The target is Calycin from Clostridia: MEVKINIQTIQYNEYGERNVIKVKATGTLYEKKDNTYVLYKEKEDGKETTTSIKIESNKVTIKRFGEINSTMIFKTNQTINSNYATPQGMFVVETKTTKLNIENKEDIIIDIDYDIQIMDMFRGRNIIKINIYNYSV

The starting binder is a nanobody, numbered sequentially along its chain: QVQLVESGGGLVQPGGSLRLSCAASGFTFSENTMNWYRQVPGQGLEWVTSISLGGNAKYADSVKGRFTVSRDNPKSTVSLQMNSLKPEDTGVYYCMALGTYAFVEMHWGQGTQVTVSS

The predicted pose of the binder on its target:
């Protein structure tokens, strides 16, 4: 099923500096077993990245495939360490989800509040709202 | 296209200074934490410094007090002033742009050689 995806991230770093990033995409929603999956593609510099959002009852997994391969896992009050592999080396990404809200009805609304740390170079907090919806024909 | 191009490397005597520059294009520079890493001979990649969107800097202990990172968002450039250079600072210095909003993204330059030799 074709869907539209709107993602807003409000980011705060350790200095209190605030940034807001918005993403709009069109993708595909499908259900497998008791899980909902949303896939969308982005092209940049002729290179394609596919994003997969796996939605469970109390857990969201976001994977990216292409020139950048990453996995982020969000589950309330869980600290997850993930490896981000590059030709230059392996980087550890630590996330701690403090709030996860999932509304999975006609529209899918996901709210994620989490802390993130990437090695010694970055520490911050992200507030993500994901809206996934279809349009009437 | 996303590009990061480092410049300003060279050969310098111990105690000398160099200024590295990194020119960025093809992405929203002001939304990225900017970083300097170095590849030291016989060692892995080493973090040197990071500078936030608003210009707040962090430094590895080995360079604190000697190195100063700065950024010019209108010009999409980040610079590294390296003073009191030591032979241990020898390596290839890489500029890296870090995006962390919804997903982690890293964009790397080709590197510039810094050689500190007596």
């Amino acid at each position: 099923m074709e869907v539209k995806i709107n993602i807003q991230t409000i980011q705060y770093n350790e200095y209190g500096e605030r940034n807001v990033i918005k993403v709009k995409a069109t993708g595909t929603l499908y259900e497998k077993k008791d899980n909902t999956y949303v896939l969308y593609k982005e092209k940049e510099d002729g290179k394609e990245t596919t994003t997969s959002i796996k939605i469970e009852s109390n857990k969201v997994t976001i994977k990216r495939f292409g020139e950048i391969n990453s996995t982020m896992i969000f589950k309330t009050n869980q600290t997850i360490n993930s490896n981000y592999a590059t030709p230059q080396g392996m980087f550890v990404v630590e996330t701690k989800t403090t709030k996860l809200n999932i509304e999975n009805k006609e529209d899918i609304i996901i709210d994620i509040d989490y802390d993130i740390q990437i090695m010694d170079m970055f520490r911050g907090r992200n507030i993500i709202k994901i809206n996934i919806y279809n349009y009437s024909v | 296209q996303v590009q990061l191009v480092e410049s300003g490397g060279g050969l310098v005597q111990p105690g000398g200074s160099l200024r590295l520059s990194c020119a960025a294009s093809g992405f929203t520079f002001s939304e990225n934490t900017m970083n300097w890493y170095r590849q030291v001979p016989g060692q892995g990649l080493e973090w040197v410094t990071s500078i936030s969107l608003g210009g707040n800097a962090k430094y590895a202990d080995s360079v604190k007090g000697r190195f100063t990172v700065s950024r010019d968002n209108p010009k999409s450039t980040v610079s590294l002033q390296m003073n009191s250079l030591k032979p241990e600072d020898t390596g290839v210095y890489y500029c890296m742009a870090l995006g962390t909003y919804a997903f982690v993204e890293m964009h790397w330059g080709q590197g510039t050689q810094v050689t500190v030799s007596s």

All structures and effects described here come from computation, and none is measured by experiment.

Trial 1. What do N32→H in the binder's CDR1 and A57→S in its CDR2 do?

Prediction: Binding is computed to stay about the same. Neither asparagine nor histidine at position 32 keeps a lasting contact with the target, and residue 57 only grazes target Y15 as either alanine or serine. The starting design remains the baseline.

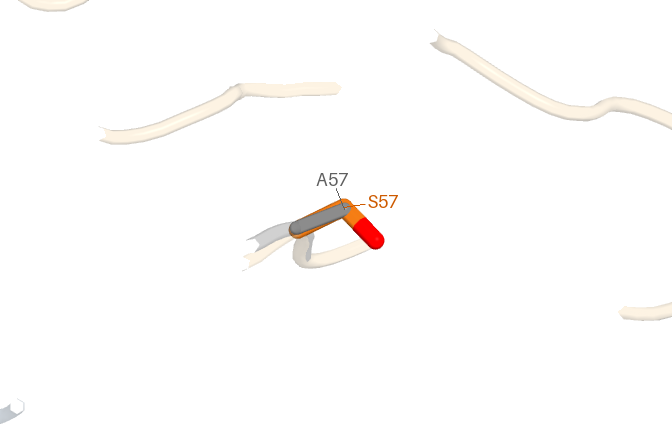
A57→S, with no target residue near enough to draw; close-ups show old side chains in gray, new ones in orange and target residues in blue. Here and below, any dashes link polar atoms that lie close in one sampled model; the text counts only contacts that most of the models share.

Trial 2. What happens with T100→A and E105→R, both in CDR3?

Prediction: The pair is predicted to boost binding and enters the baseline. Binder T100 hydrogen-bonds to target Q11 and N126 and rests on I118 and F122, whereas alanine lies against target Q11, N19 and I21. The charge reversal at 105 trades a salt bridge to target R64 for one to E44. Binder Y101 also shifts from target I21 to V23 and gains a hydrogen bond to E42. The benefit may come from the loop settling differently, and neither substitution can be credited alone.

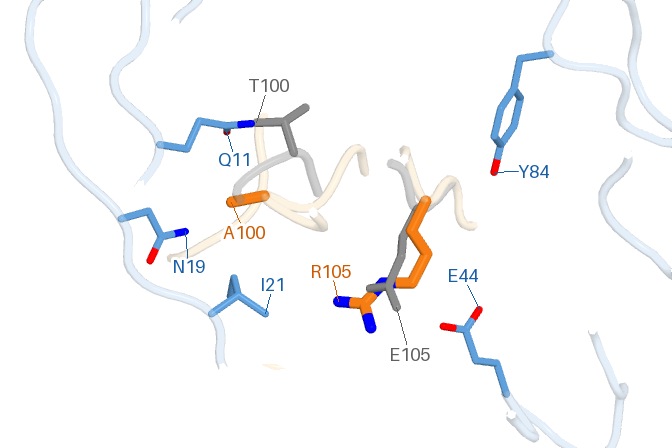
T100→A and E105→R near target Q11, N19, I21 and E44, with the old binder laid onto the new pose.

Trial 3. How does the design respond to G55→P and K58→D in CDR2?

Prediction: The calculation strongly disfavors them, and the baseline stands. Binder K58 forms a salt bridge with target E14 and a hydrogen bond to the backbone of D120. Aspartate loses both and places a negative charge beside E14, which probably repels it. Proline at 55 gives up glycine's faint contact with target E17 and may also constrain the turn.

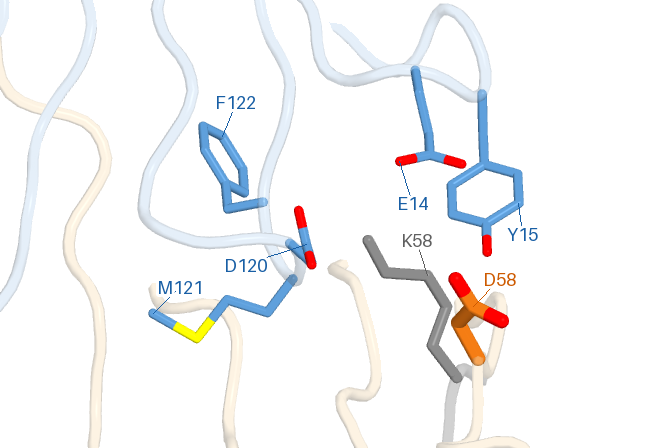
K58→D with target E14, Y15, D120, M121 and F122.

Trial 4. What follows from combining A57→S with Y101→F and A102→F in CDR3?

Prediction: The combination is computed to be favorable, and all three are carried forward. Binder A102 contacts target T9 and I128, while phenylalanine reaches a hydrophobic cluster of target I7, I62, I128 and I130. Without its hydroxyl, residue 101 loses the bond to target E42, moves from V23 to I21, and bonds through its backbone to Y114 and N126. Better filling of nonpolar space is a plausible explanation, since residue 57 still only skims target Y15.

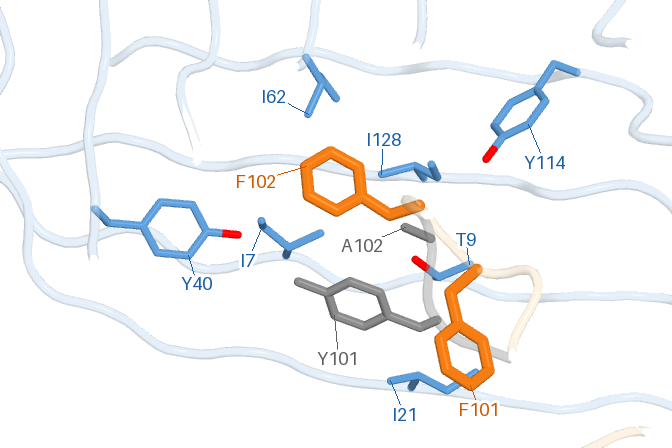
Y101→F and A102→F among target I7, T9, I21, I62, Y114 and I128.

Trial 5. What is the effect of S52→I in CDR2 with F101→L and V104→P in CDR3?

Prediction: These are predicted to diminish binding greatly and are not kept. Isoleucine at 52 stays against target Y15 but cannot make serine's hydrogen bond to E17. Leucine at 101 retains target I21 but loses the backbone bond to Y114, and proline at 104 keeps target Y84 and I118 while losing V93. Any of these losses could contribute.

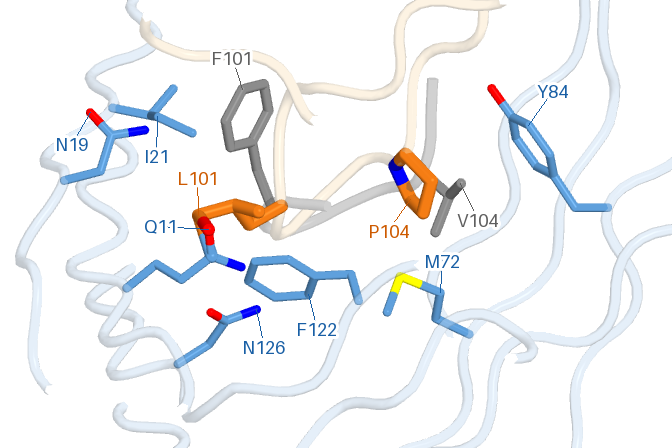
F101→L and V104→P near target Q11, I21, Y84 and N126.

Trial 6. How do T33→D in CDR1 and L53→T in CDR2 fare?

Prediction: The calculation finds little difference, so the baseline is unchanged. Aspartate at 33 settles on target F122, which threonine hardly reaches, and threonine at 53 adds a hydrogen bond to target N19, where leucine only packs. Elsewhere, the backbone bonds from binder E31 to target N19 and from binder V104 to target Y84 disappear. Gains and losses may roughly cancel.

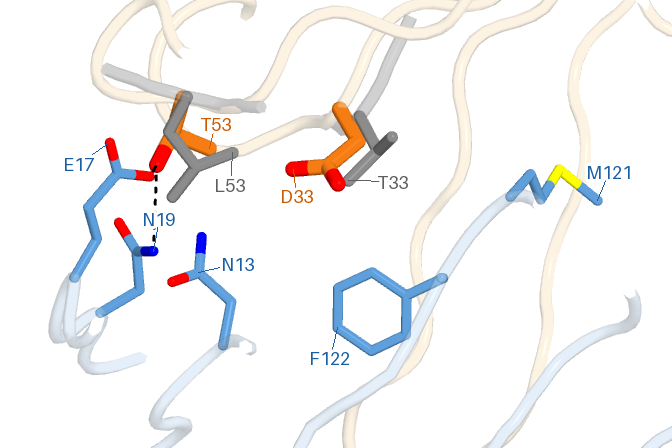
T33→D and L53→T with target N13, E17, N19, M121 and F122.

Trial 7. What about T33→I together with S50→Y and N56→G in CDR2?

Prediction: This set is computed to be highly unfavorable and is dropped. Isoleucine at 33 gains contact with target F122, and tyrosine at 50 keeps serine's contact with target M121 while adding hydrogen bonds to E14 and Y15. However, glycine at 56 gives up asparagine's packing on target Y15 and its bond to E17, and binder K58 loses its salt bridge to target E14. The existing polar network seems to be worth more than the new contacts.

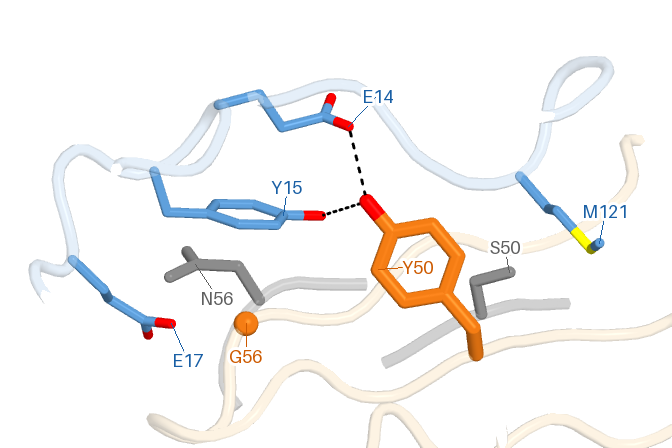
S50→Y and N56→G beside target E14, Y15, E17 and M121.

Trial 8. What comes of L53→F in CDR2 and M106→F in CDR3?

Prediction: The pair is strongly disfavored by the calculation and is left behind. Residue 53 extends from target N19 to E17 and R18, and residue 106 adds target I118 to Y84 and F91. Meanwhile, binder E31 and V104 lose their backbone bonds to the target. The rigid rings may displace their neighbors, but the same bonds vanish without a net penalty in trial 6, so the contacts do not explain the size of the drop.

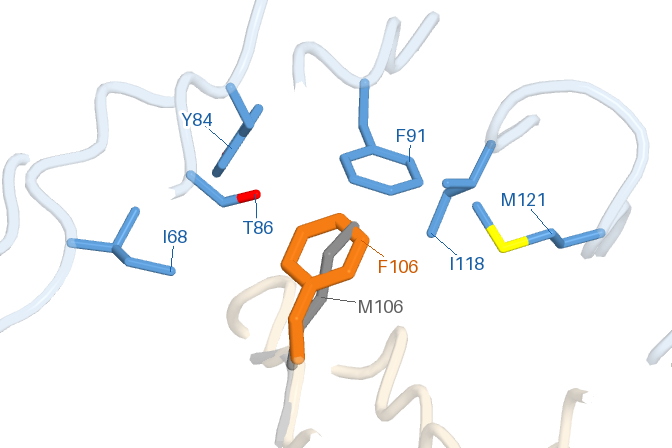
M106→F among target I68, Y84, T86, F91 and I118.

Trial 9. How do G55→V and S57→L in CDR2 affect the design?

Prediction: They are predicted to diminish binding sharply, and neither is retained. Residue 55 brushes target E17 before and after, while residue 57 loses a marginal contact with target Y15. The damage may be indirect, as binder K58 loses its bond to target D120 and binder Y37 leaves target F91. Glycine may allow a turn shape that valine here, and proline in trial 3, cannot easily adopt.

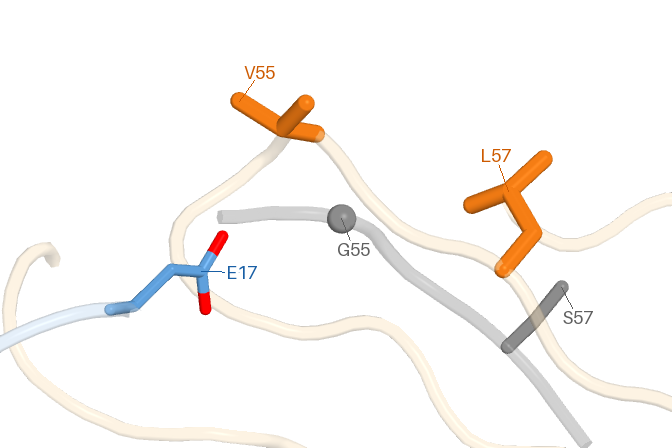
G55→V and S57→L with target E17.

Trial 10. What results from L98→N, F103→Y and M106→Q, all in CDR3?

Prediction: The result is computed to be very unfavorable, leaving the baseline in place. Binder L98 lies on target I118, M121 and F122, a patch that asparagine scarcely reaches. Glutamine at 106 keeps target F91 but loses Y84, while either ring at 103 rests on target R64. The likeliest cost is putting polar amides where nonpolar side chains cover a hydrophobic surface.

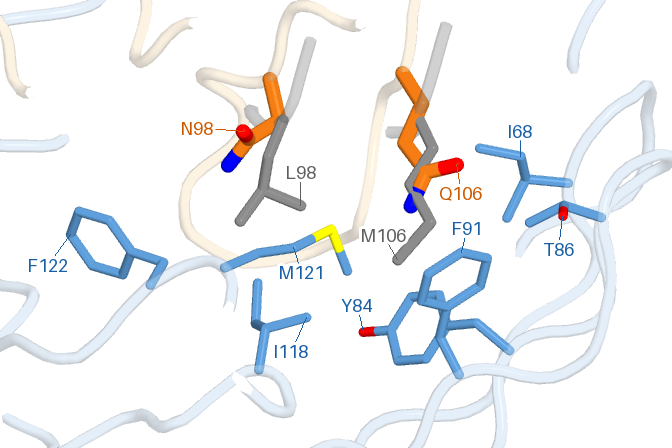
L98→N and M106→Q near target Y84, F91, I118, M121 and F122.

Trial 11. What if N56→I in CDR2 accompanies A100→S in CDR3?

Prediction: The calculation disfavors this pair, and it is set aside. Serine at 100 keeps alanine's contacts and adds a side-chain hydrogen bond to target Q11. Isoleucine at 56 preserves packing on target Y15 but loses the bond to E17, and binder W108 loses its bond to target Q88. As in trial 7, the result suggests that target E17 prefers a hydrogen-bond donor at binder position 56.

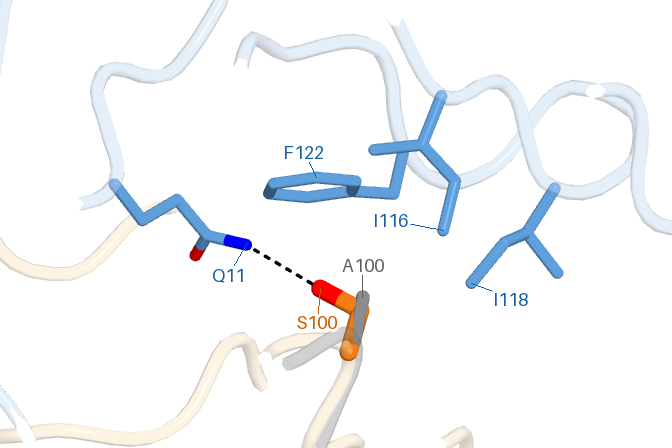
A100→S with target Q11, I116, I118 and F122.

Trial 12. Where do N35→L in CDR1 and S57→M and K58→D in CDR2 lead?

Prediction: Together they are predicted to diminish binding, so the baseline holds. Residue 35 still contacts target M121, and residue 57 still grazes target Y15. The clearest change is at 58, where aspartate again forfeits lysine's links to target E14 and D120, making it the most likely cause.

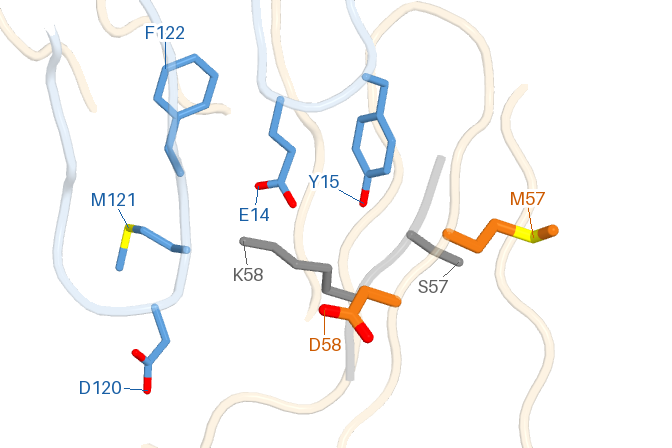
S57→M and K58→D beside target E14, Y15, D120 and M121.

Trial 13. What do A100→V and F102→A do in CDR3?

Prediction: They are computed to be unfavorable and are not adopted. Valine at 100 adds packing on target I116 and I118 but loses the backbone bond to N126. Alanine at 102 makes only glancing contacts in place of the ring's fit against target I7, I62, I128 and I130. Extra bulk at 100 apparently does not make up for emptying that pocket.

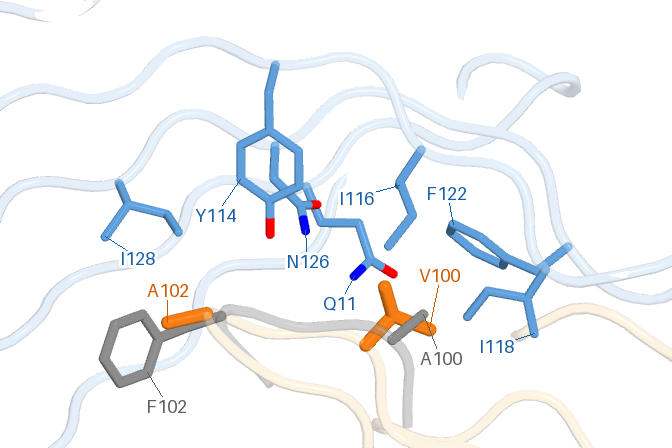
A100→V and F102→A among target Q11, Y114, I116, I118, N126 and I128.

Trial 14. What happens when A100→T and R105→E restore the starting residues?

Prediction: The reversal is disfavored by the calculation, and the baseline keeps A100 and R105. Threonine adds a hydrogen bond to target Q11 and packing on I118. Glutamate regains its salt bridge with target R64, whereas arginine in this baseline only skims target E44 and Y84. These local gains do not explain the outcome. The cost may lie farther away, where binder V2 separates from target D45 and binder E31 loses its bond to target N19.

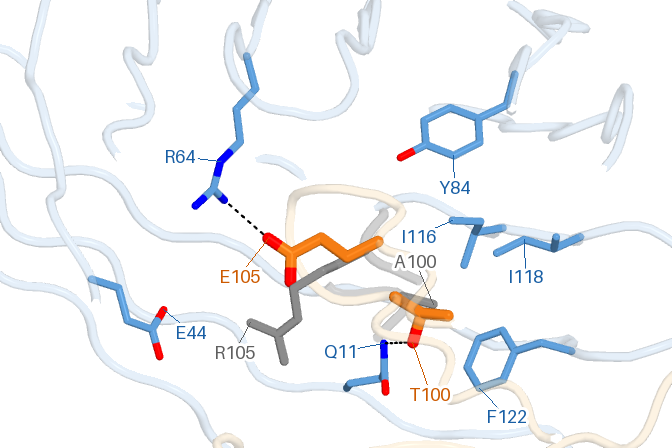
A100→T and R105→E with target Q11, E44, R64, Y84 and I118.

Trial 15. How does the design respond to T33→L in CDR1 and G99→L in CDR3?

Prediction: The two are predicted to boost binding, and both join the baseline. Leucine at 33 lies against target M121 and F122, which threonine hardly reaches, plausibly extending the cover over that hydrophobic patch. Residue 99 has no lasting target contact in either form but might influence the loop's shape: binder F101, F102 and F103 gain contacts with target N19, V23 and I21, respectively. The contributions of the two leucines cannot be separated.

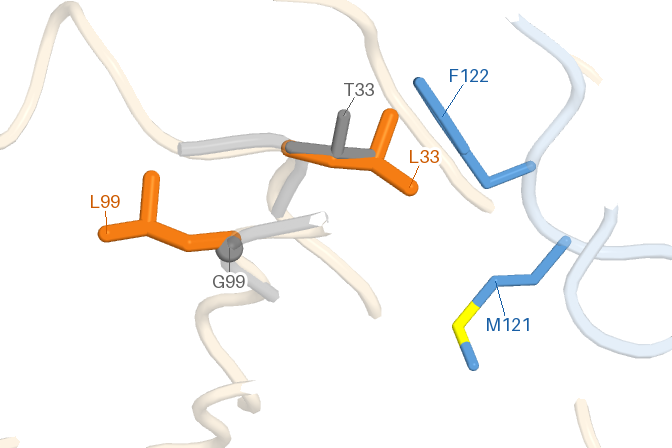
T33→L and G99→L with target M121 and F122.

Trial 16. What is the effect of E31→S in CDR1 with A100→S and F103→E in CDR3?

Prediction: This set is computed to be unfavorable and is not carried forward. The serines at 31 and 100 add side-chain hydrogen bonds to target N19 and Q11, respectively. Glutamate at 103 forms a salt bridge with target R64 but loses the ring's contact with I21. Binder F102 also leaves target V23, and binder R105 comes near the like charge of target R64. Lost packing and repulsion may outweigh the new polar bonds, which must compete with water.

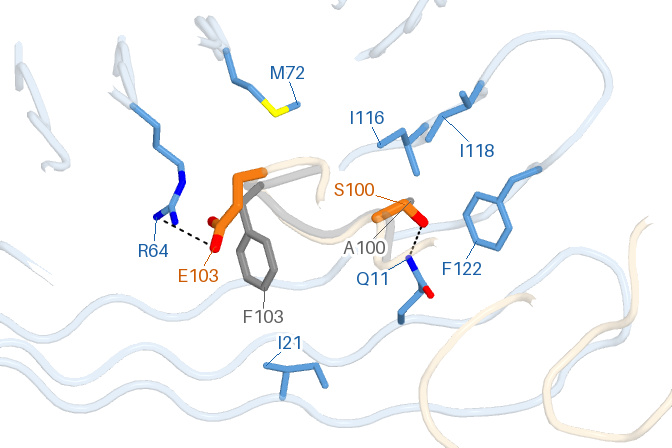
A100→S and F103→E near target Q11, I21, R64 and F122.

Trial 17. How do K58→D in CDR2 and F101→W in CDR3 fare?

Prediction: The calculation heavily disfavors them, and the baseline stays. Tryptophan at 101 keeps target T9, I21 and the backbone bond to Y114, but exchanges Q11 and N19 for V23. Aspartate at 58 once more loses the salt bridge to target E14 and the bond to D120. Every trial containing K58→D fares worse, which implicates it, although it is never tested alone.

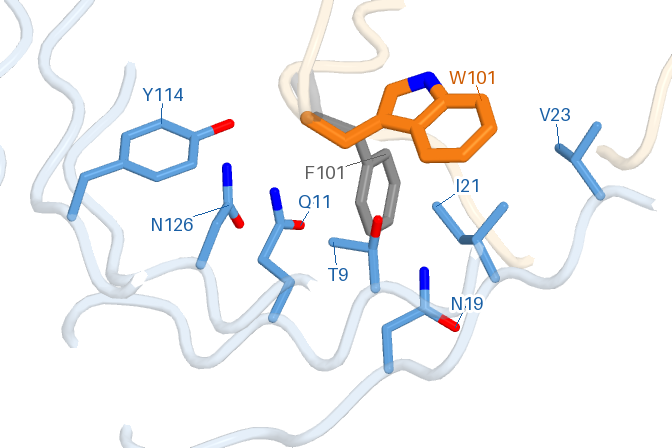
F101→W among target T9, Q11, N19, I21, V23 and Y114.

Which design comes out best overall?

The design from trial 15 is strongly favored over the start, and its interface is predicted with confidence. It carries T33→L, A57→S, G99→L, T100→A, Y101→F, A102→F and E105→R.

Its sequence is: QVQLVESGGGLVQPGGSLRLSCAASGFTFSENLMNWYRQVPGQGLEWVTSISLGGNSKYADSVKGRFTVSRDNPKSTVSLQMNSLKPEDTGVYYCMALLAFFFVRMHWGQGTQVTVSS

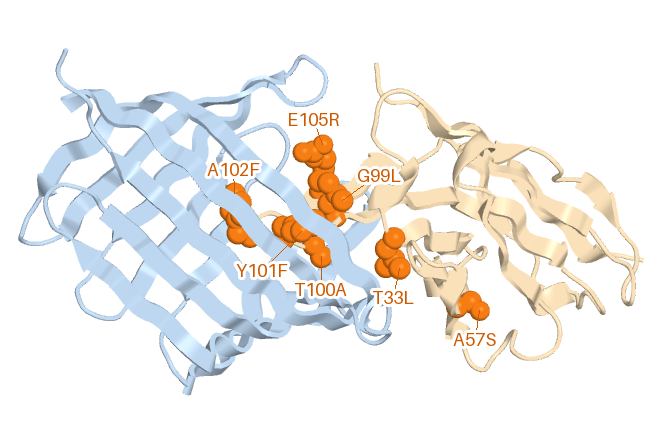
The whole final complex, with the target in pale blue, the binder in pale orange and side chains that differ from the start as orange spheres.

What does this target want from a binder?

Because substitutions come in groups, preferences at single positions are inferences. The predictions favor nonpolar side chains over the target's hydrophobic strands: binder F102 against target I7, V23, I62 and I128, binder F101 and F103 around target I21, and binder L33 and L98 on target M121 and F122. Binder V104 and M106, with framework Y37 and W108, cover the surface around target Y84 and F91. A small alanine at 100 paired with arginine at 105, near target E44, is preferred to the starting pair.

In CDR2, the predictions favor polar partners for the target's acidic residues: hydrogen-bond donors at 52 and 56 for target E17, and lysine at 58 for target E14 and the D120 backbone. They also favor keeping glycine at binder position 55.

The calculation argues against an acidic residue at 58, polar replacements at 98 and 106, and shrinking residue 102. Added bulk or extra hydrogen bonds tend to bring no predicted benefit when existing packing or polar links are lost along the way.